Fitting a nanobody around a lysine on a DUF86 protein

A lysine sits on a helix of the DUF86 domain-containing protein from an unclassified Rhizobium, with hydrophobic side chains beside it and acidic ones farther out. This was the site for a nanobody design run. All structures and changes in binding described here were computed, not measured.

The target sequence, possibly one domain of the protein: MSEIDRLLDYLHRMQSAATQAIDFTRDLQPDAFERDTKTQMAVAMAFVLIGEAATRLSSRFPDFVADHPEIAWAKIRGMRDLIAHDYGELDMPVVWRTLKNELPVLIDLISQLHSRRMQGE

The starting nanobody, numbered sequentially rather than by an antibody scheme: QVQLQESGGGLVQAGGSLRLSCAAAGRTGSIYAMGWFRQAPGKEREFVGTMYLRDGSTYYADSVKGRFIISRDNAKNTVYLQMNSLKPEDTAVYYCAAENLLDLRPAGYDYWGQGTQVTVSS

Predicted complex (target, then binder):
Amino acid sequence: MSEIDRLLDYLHRMQSAATQAIDFTRDLQPDAFERDTKTQMAVAMAFVLIGEAATRLSSRFPDFVADHPEIAWAKIRGMRDLIAHDYGELDMPVVWRTLKNELPVLIDLISQLHSRRMQGE
Amino acid sequence: QVQLQESGGGLVQAGGSLRLSCAAAGRTGSIYAMGWFRQAPGKEREFVGTMYLRDGSTYYADSVKGRFIISRDNAKNTVYLQMNSLKPEDTAVYYCAAENLLDLRPAGYDYWGQGTQVTVSS
Repeated sequence: MSEIDRLLDYLHRMQSAATQAIDFTRDLQPDAFERDTKTQMAVAMAFVLIGEAATRLSSRFPDFVADHPEIAWAKIRGMRDLIAHDYGELDMPVVWRTLKNELPVLIDLISQLHSRRMQGE
Repeated sequence: QVQLQESGGGLVQAGGSLRLSCAAAGRTGSIYAMGWFRQAPGKEREFVGTMYLRDGSTYYADSVKGRFIISRDNAKNTVYLQMNSLKPEDTAVYYCAAENLLDLRPAGYDYWGQGTQVTVSS
């Protein structure tokens, strides 16, 4: 697997997990999400998957990470650690706002980066 | 939810020092960074400095570098702003702010205190 193929794979893993989190909550209202422990845990696992891919990407491609500060790499990596060690510290209203307002932006940013790399840019 | 409470503001002579405190309560384990902003009358709110809680590293605006020092207590629930060599232009309302790990905006501050007044007289 080439280095560019590996970069694109990590970006795809992040995008796929973010899309799954959105899909799990597409028909929910905020108050329903806050009462839905099963969906909260499913979203949390999706966040872990995003954070794990971002960790691997950051380790192997530090210059790419430095070139793209529009993505909150350090927070995304820290997200995995928080969920794994301190699940009770998750602020579910913030999780909801991230699902609604930030994950779509992240998906769009990844799509643009993926498209540029596929074109050799 | 995180609540931030500032204290330590007041009136001080130019060249003097003050120490501000910001106590965090609630789900503090999700805090990524705690920092300080200030707003003088008629001006935009400006960044002063921040501390990243996972490694304790600090970052300061050029206007305060070398004069202001951010530190924390061992429990990591309180952050301090030591302001030395104060100038009249440091007069402002100082706000404590905190970034949540889960807020994916690169510089998104989710939580704000009510502010504390610092007045530096000539």

That lysine is the target's K75. At the start, the binder's CDR3 surrounded it and reached the target's M79, L82 and T98, while CDR1 lay by the target's E89, L90 and D91. Each step made substitutions in the baseline, the best design up to that point.

The R27Y form of the binder was predicted to grip the target more tightly. In CDR1, the arginine had hydrogen-bonded to the backbone of the target's G88 and L90 and rested against D91. The tyrosine gave up those bonds but lay across E89, L90 and D91, a broader contact that may explain the gain. Elsewhere, the binder's R105 gained a salt bridge to the target's E102, while its D110 lost one to R97. R27Y entered the baseline.

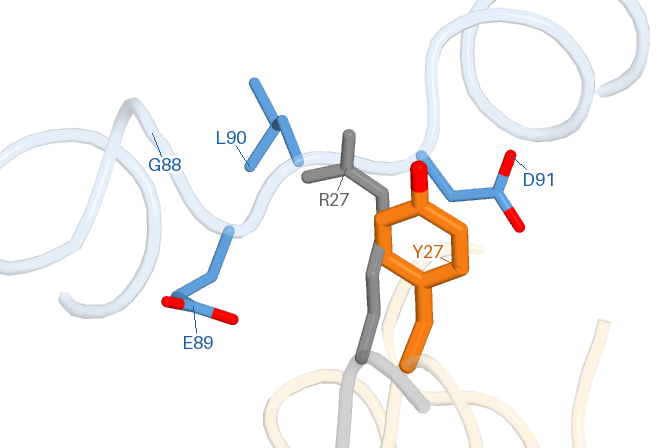
R27Y beside the target's G88, E89, L90 and D91, with the old side chain gray, the new one orange and target residues blue. These views use one predicted model apiece and draw its polar contacts as dashes; only those that persist from model to model count as bonds in the text.

In the N100G+D103T variant, predicted recognition of the target was greatly improved. Both CDR3 positions kept their backbone hydrogen bonds to the target's K75, and the binder's L104 now also leaned on that lysine. The aspartate had sat near the target's E102, so a neutral threonine plausibly relieved repulsion, while glycine may have eased the loop's turn. Their shares could not be separated, and both were carried forward.

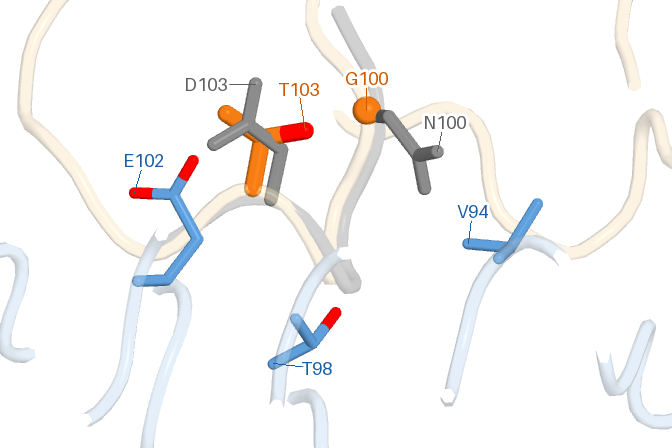
D103T and N100G near the target's V94, T98 and E102.

With Y27R+R105T+P106V, the baseline remained by far the better predicted binder. The variant had no reliable placement on the target. In the baseline, the binder's R105 paired with the target's E102, and its P106 rested on E70 and A72. Since the starting design had docked with R27, the CDR3 substitutions are the likelier cause.

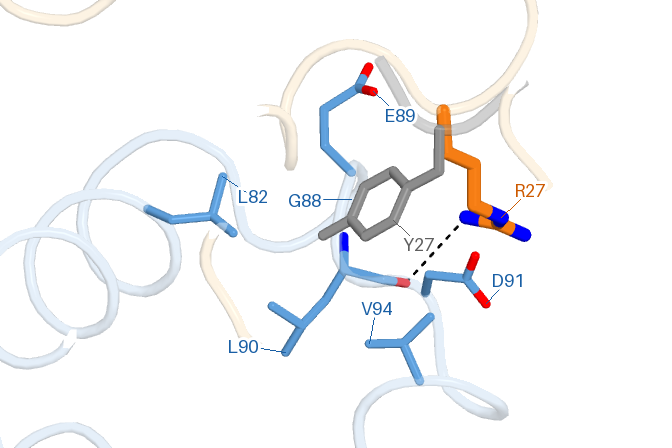
Y27R with the target's L82 and G88 to D91.

The S30A form was expected to hold the target about as tightly as the baseline. Serine and alanine alike only grazed the target's L82, suggesting that this CDR1 hydroxyl contributed little. The baseline kept its serine.

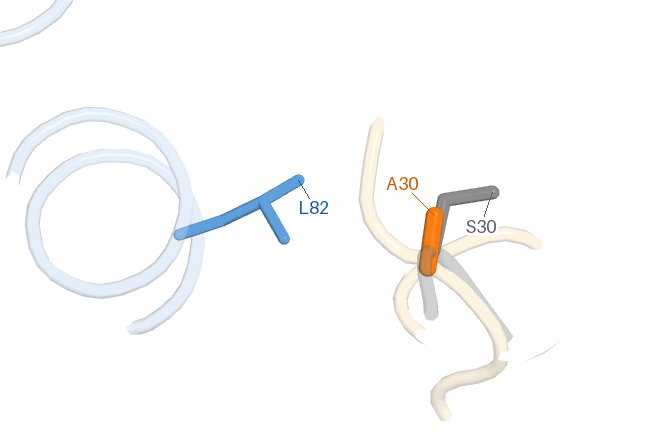
S30A next to the target's L82.

For G100A+R105G, modelled recognition was much poorer, and no convincing complex emerged. The pair added a methyl group where the binder's backbone bonded to the target's K75 and removed the arginine that paired with E102. The earlier asparagine had fitted at position 100, which casts more suspicion on losing the arginine.

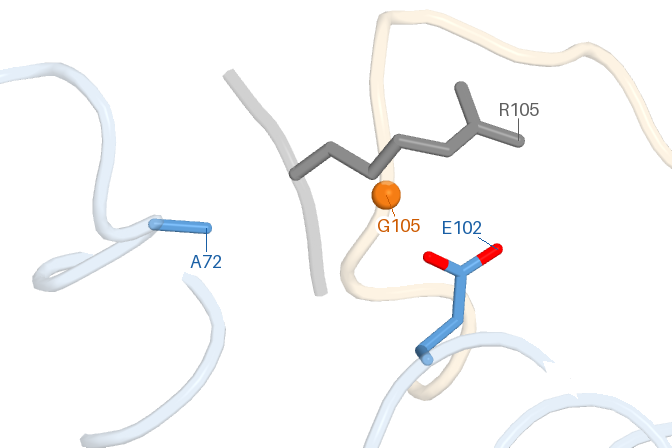
R105G near the target's A72 and E102.

Against R54L+E99Q+P106S, the baseline was predicted to be much the stronger binder. The variant's position on the target was uncertain. It had lost the charges behind two salt bridges, from the binder's R54 in CDR2 to the target's D81 and from its E99 to K75, along with the proline. Any of these could have mattered.

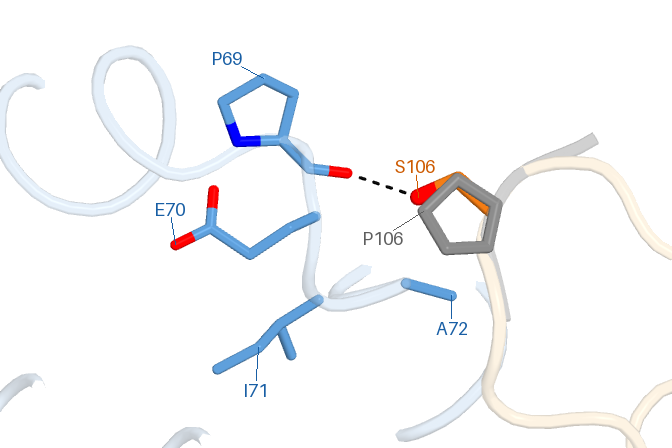
P106S alongside the target's P69, E70, I71 and A72.

The P106L form had a far weaker predicted grip. Leucine touched the target's E70 and A72 just as proline had, and the binder's Y27 even gained a hydrogen bond, so the contacts do not explain the drop. Proline's ring restricts the backbone and may have held CDR3 in a useful shape.

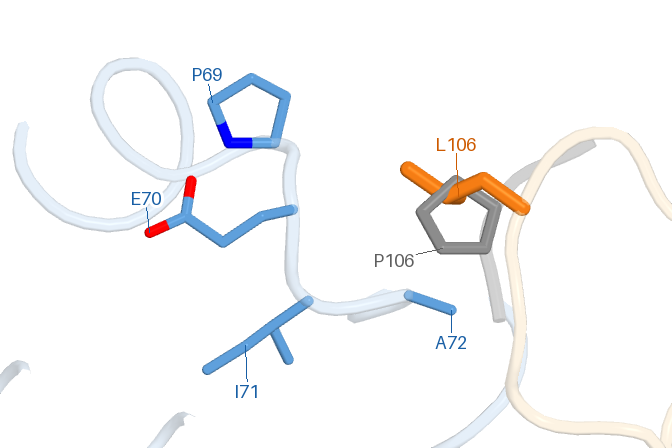
P106L against the target's loop from P69 to A72.

In the L101M+L102I+R105I variant, computed recognition fell far below the baseline's. The binder's M101 lost leucine's contacts with the target's K75 and L82, although I102 reached more of the hydrophobic surface, including F47 and V95. The binder's I105 still touched the target's E102, but without the salt bridge or the backbone bond to K75. Extra hydrophobic contact apparently could not repay a looser hold on the lysine.

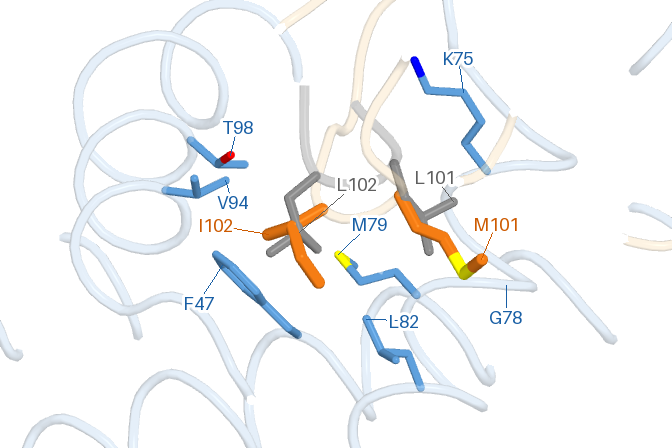
L102I and L101M among the target's F47, K75, G78, M79, L82, V94 and T98.

With Y27H+G29N+Y32F, the baseline was outperformed in predicted binding. The binder's H27 traded tyrosine's broad packing for a hydrogen bond and close contact with the target's D91, a natural partner for histidine. N29 only brushed the target, and F32 sat on the target's A74 and K75 as tyrosine had. The new bond is a plausible cause, though it was not tested alone. All three joined the baseline.

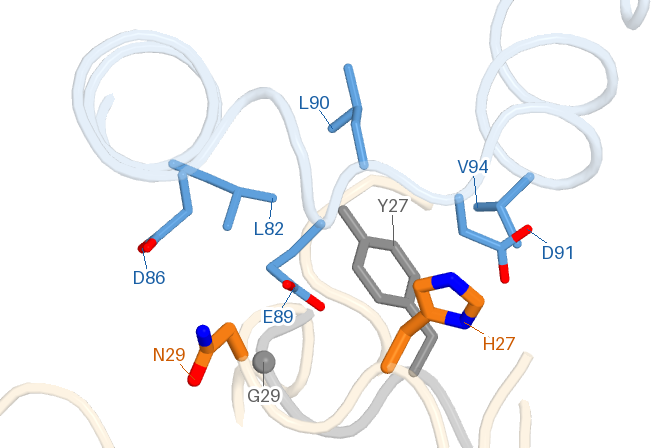
Y27H and G29N near the target's L82, D86, E89, L90 and D91.

The H27K+L104V form was predicted to grip less tightly. Despite its positive charge, the binder's K27 made no bond to the target's D91 and lay against E89 instead. The shorter V104 kept the target's I76, M79 and T98 but no longer reached K75. Either loss could account for the decline.

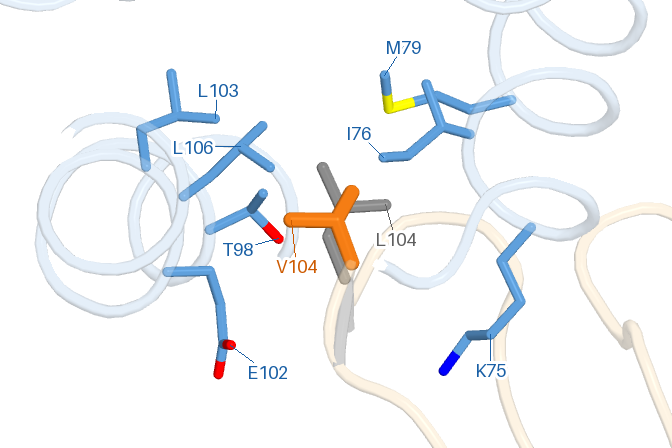
L104V facing the target's K75, I76, M79 and T98.

For L104G+P106E, expected recognition was much worse, with no dependable docking. Glycine removed the side chain that had filled the space among the target's K75, I76, M79 and T98. Glutamate replaced the rigid proline with a negative charge at a position that had faced the target's acidic E70, probably compounding the damage.

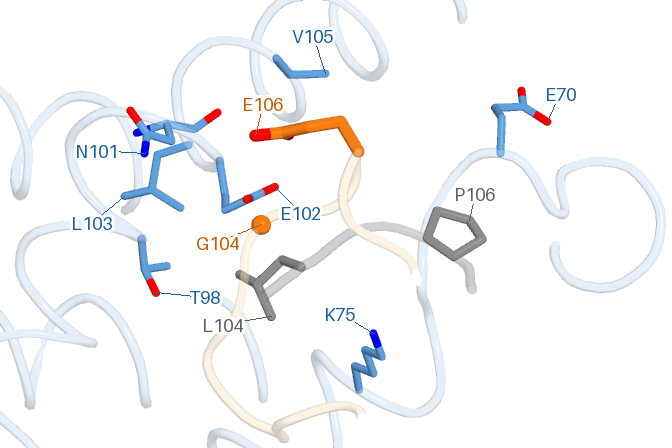
L104G and P106E, laid onto the baseline's pose, near the target's E70, K75, T98 and E102.

Compared with F32W+L102E, the baseline stayed far ahead in predicted binding. The binder's L102 had nestled against the target's M79, L82 and V94, with a backbone bond to T98. Glutamate abandoned these for a salt bridge with the target's R97, while the bulky W32 spread onto G78, M79 and L82. The whole binder shifted, and its E99 lost the salt bridge to K75. A charge seems ill suited to this greasy patch, though tryptophan may share the blame.

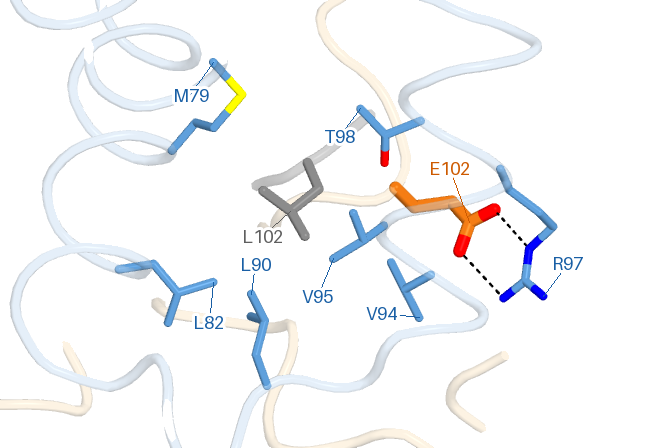
L102E with the target's M79, L82, V94, R97 and T98.

The G100F+L102M+Y111Q form had a weaker modelled hold. The binder's F100 gained contact with the target's V94 and a backbone bond to K75, and M102 reached F47 but left L82. Q111 lost tyrosine's faint touch on V94. Farther away, the binder's H27 lost its bond to D91, perhaps because the bulkier CDR3 changed how the binder sat.

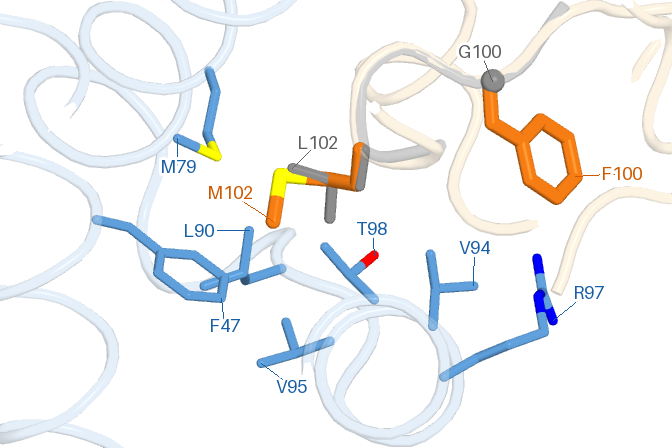
L102M and G100F near the target's F47, M79, V94 and T98.

In the P106D variant, predicted recognition was far poorer. Aspartate left the target's E70 and A72 and scarcely met P69, and small gains elsewhere in CDR3 did not compensate. Repulsion from E70 may have contributed, but neutral leucine had also fared badly, so the loss of proline itself is the simpler explanation.

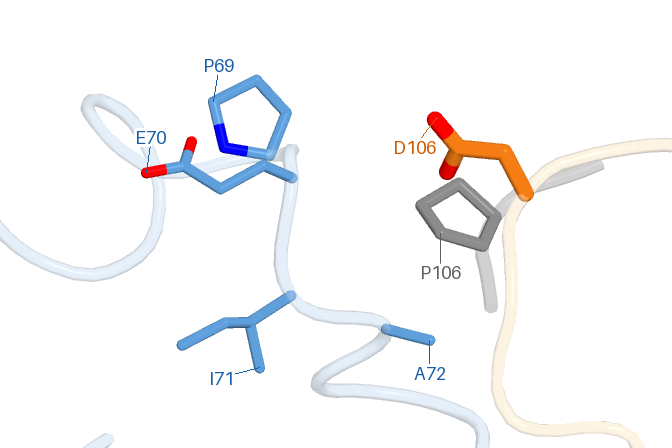
P106D beside the target's P69, E70, I71 and A72.

With H27R+T103S, the baseline remained the better predicted binder. The binder's R27 formed a salt bridge with the target's D91, and S103 added a hydrogen bond to E102. However, the binder's L101 came off the target's M79, and its L104 came off K75 and I76. The polar gains seem to have been outweighed by poorer leucine packing.

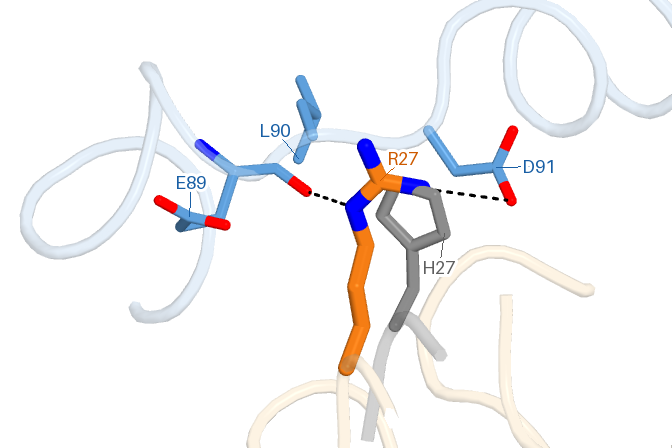
H27R by the target's E89, L90 and D91.

The L102T+L104V+R105Y form was predicted to bind far more weakly, and it could not be placed with confidence. It shortened both binder leucines flanking the target's T98 and removed the charge that paired with E102, probably weakening too many neighboring anchors at once.

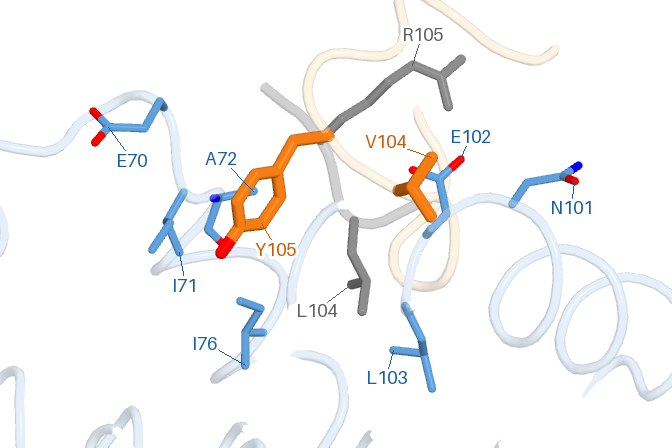
L104V and R105Y, overlaid on the baseline's pose, near the target's E70, A72, I76 and E102.

For H27R+T103S+R105S, computed recognition was much poorer than the baseline's. The binder's S105 kept the backbone bond to the target's K75 but lost the salt bridge to E102. Leucine packing again thinned, and R27 made no salt bridge this time. Only R105S separated this large drop from the more moderate one with H27R+T103S, which suggests that the arginine side chain itself mattered.

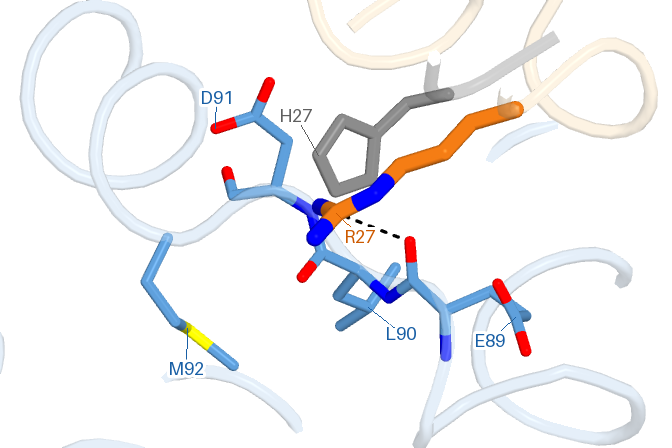
H27R alongside the target's E89, L90, D91 and M92.

Against L102H+Y111V, the baseline kept a wide lead in predicted binding. The binder's H102 retained the target's M79, V94 and the backbone bond to T98 but lost L82, and the binder's L101 and L104 both left M79. Since Y111 had only skimmed the target, a polar ring in the hydrophobic patch is the likelier cause.

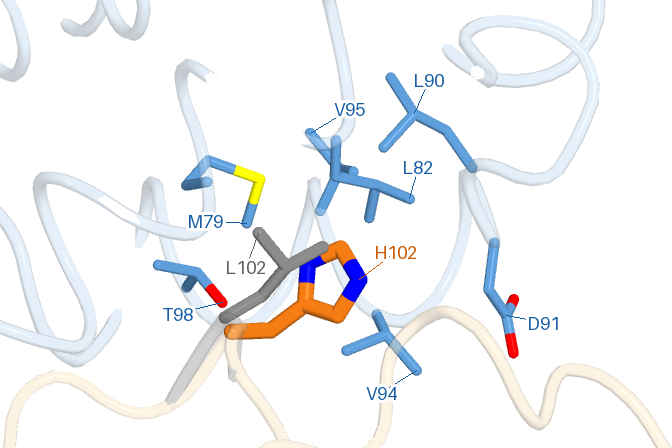
L102H amid the target's M79, L82, V94 and T98.

The best design overall came from the Y27H+G29N+Y32F step. It differed from the start by R27H+G29N+Y32F+N100G+D103T and was predicted to bind far better, with a confidently modelled interface.

Its sequence: QVQLQESGGGLVQAGGSLRLSCAAAGHTNSIFAMGWFRQAPGKEREFVGTMYLRDGSTYYADSVKGRFIISRDNAKNTVYLQMNSLKPEDTAVYYCAAEGLLTLRPAGYDYWGQGTQVTVSS

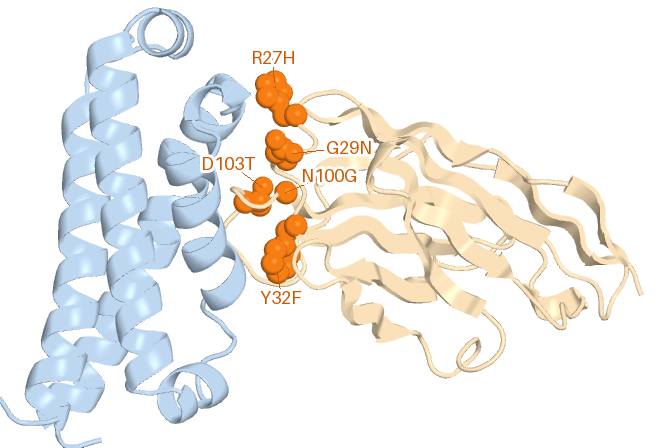
The final complex, with the target pale blue, the binder pale orange and side chains that differ from the start as orange spheres.

The predictions favor a binder that encloses the target's K75, with a salt bridge from E99, backbone hydrogen bonds from T103 and R105, and packing from F32, L101 and L104. They favor leucines at binder positions 101, 102 and 104 to cover the hydrophobic surface around the target's M79, although those leucines were only ever changed alongside other residues. The clearest single preference is for proline at binder position 106.

Around that core, the target's acidic rim was best met by the binder's R105 at E102, R54 at D81 and H27 at D91, with neutral threonine at position 103 paired with glycine at 100. The predictions argue against an acid near the target's E102, polar or shortened side chains in the hydrophobic patch, and new contacts that come at the expense of the packing around K75.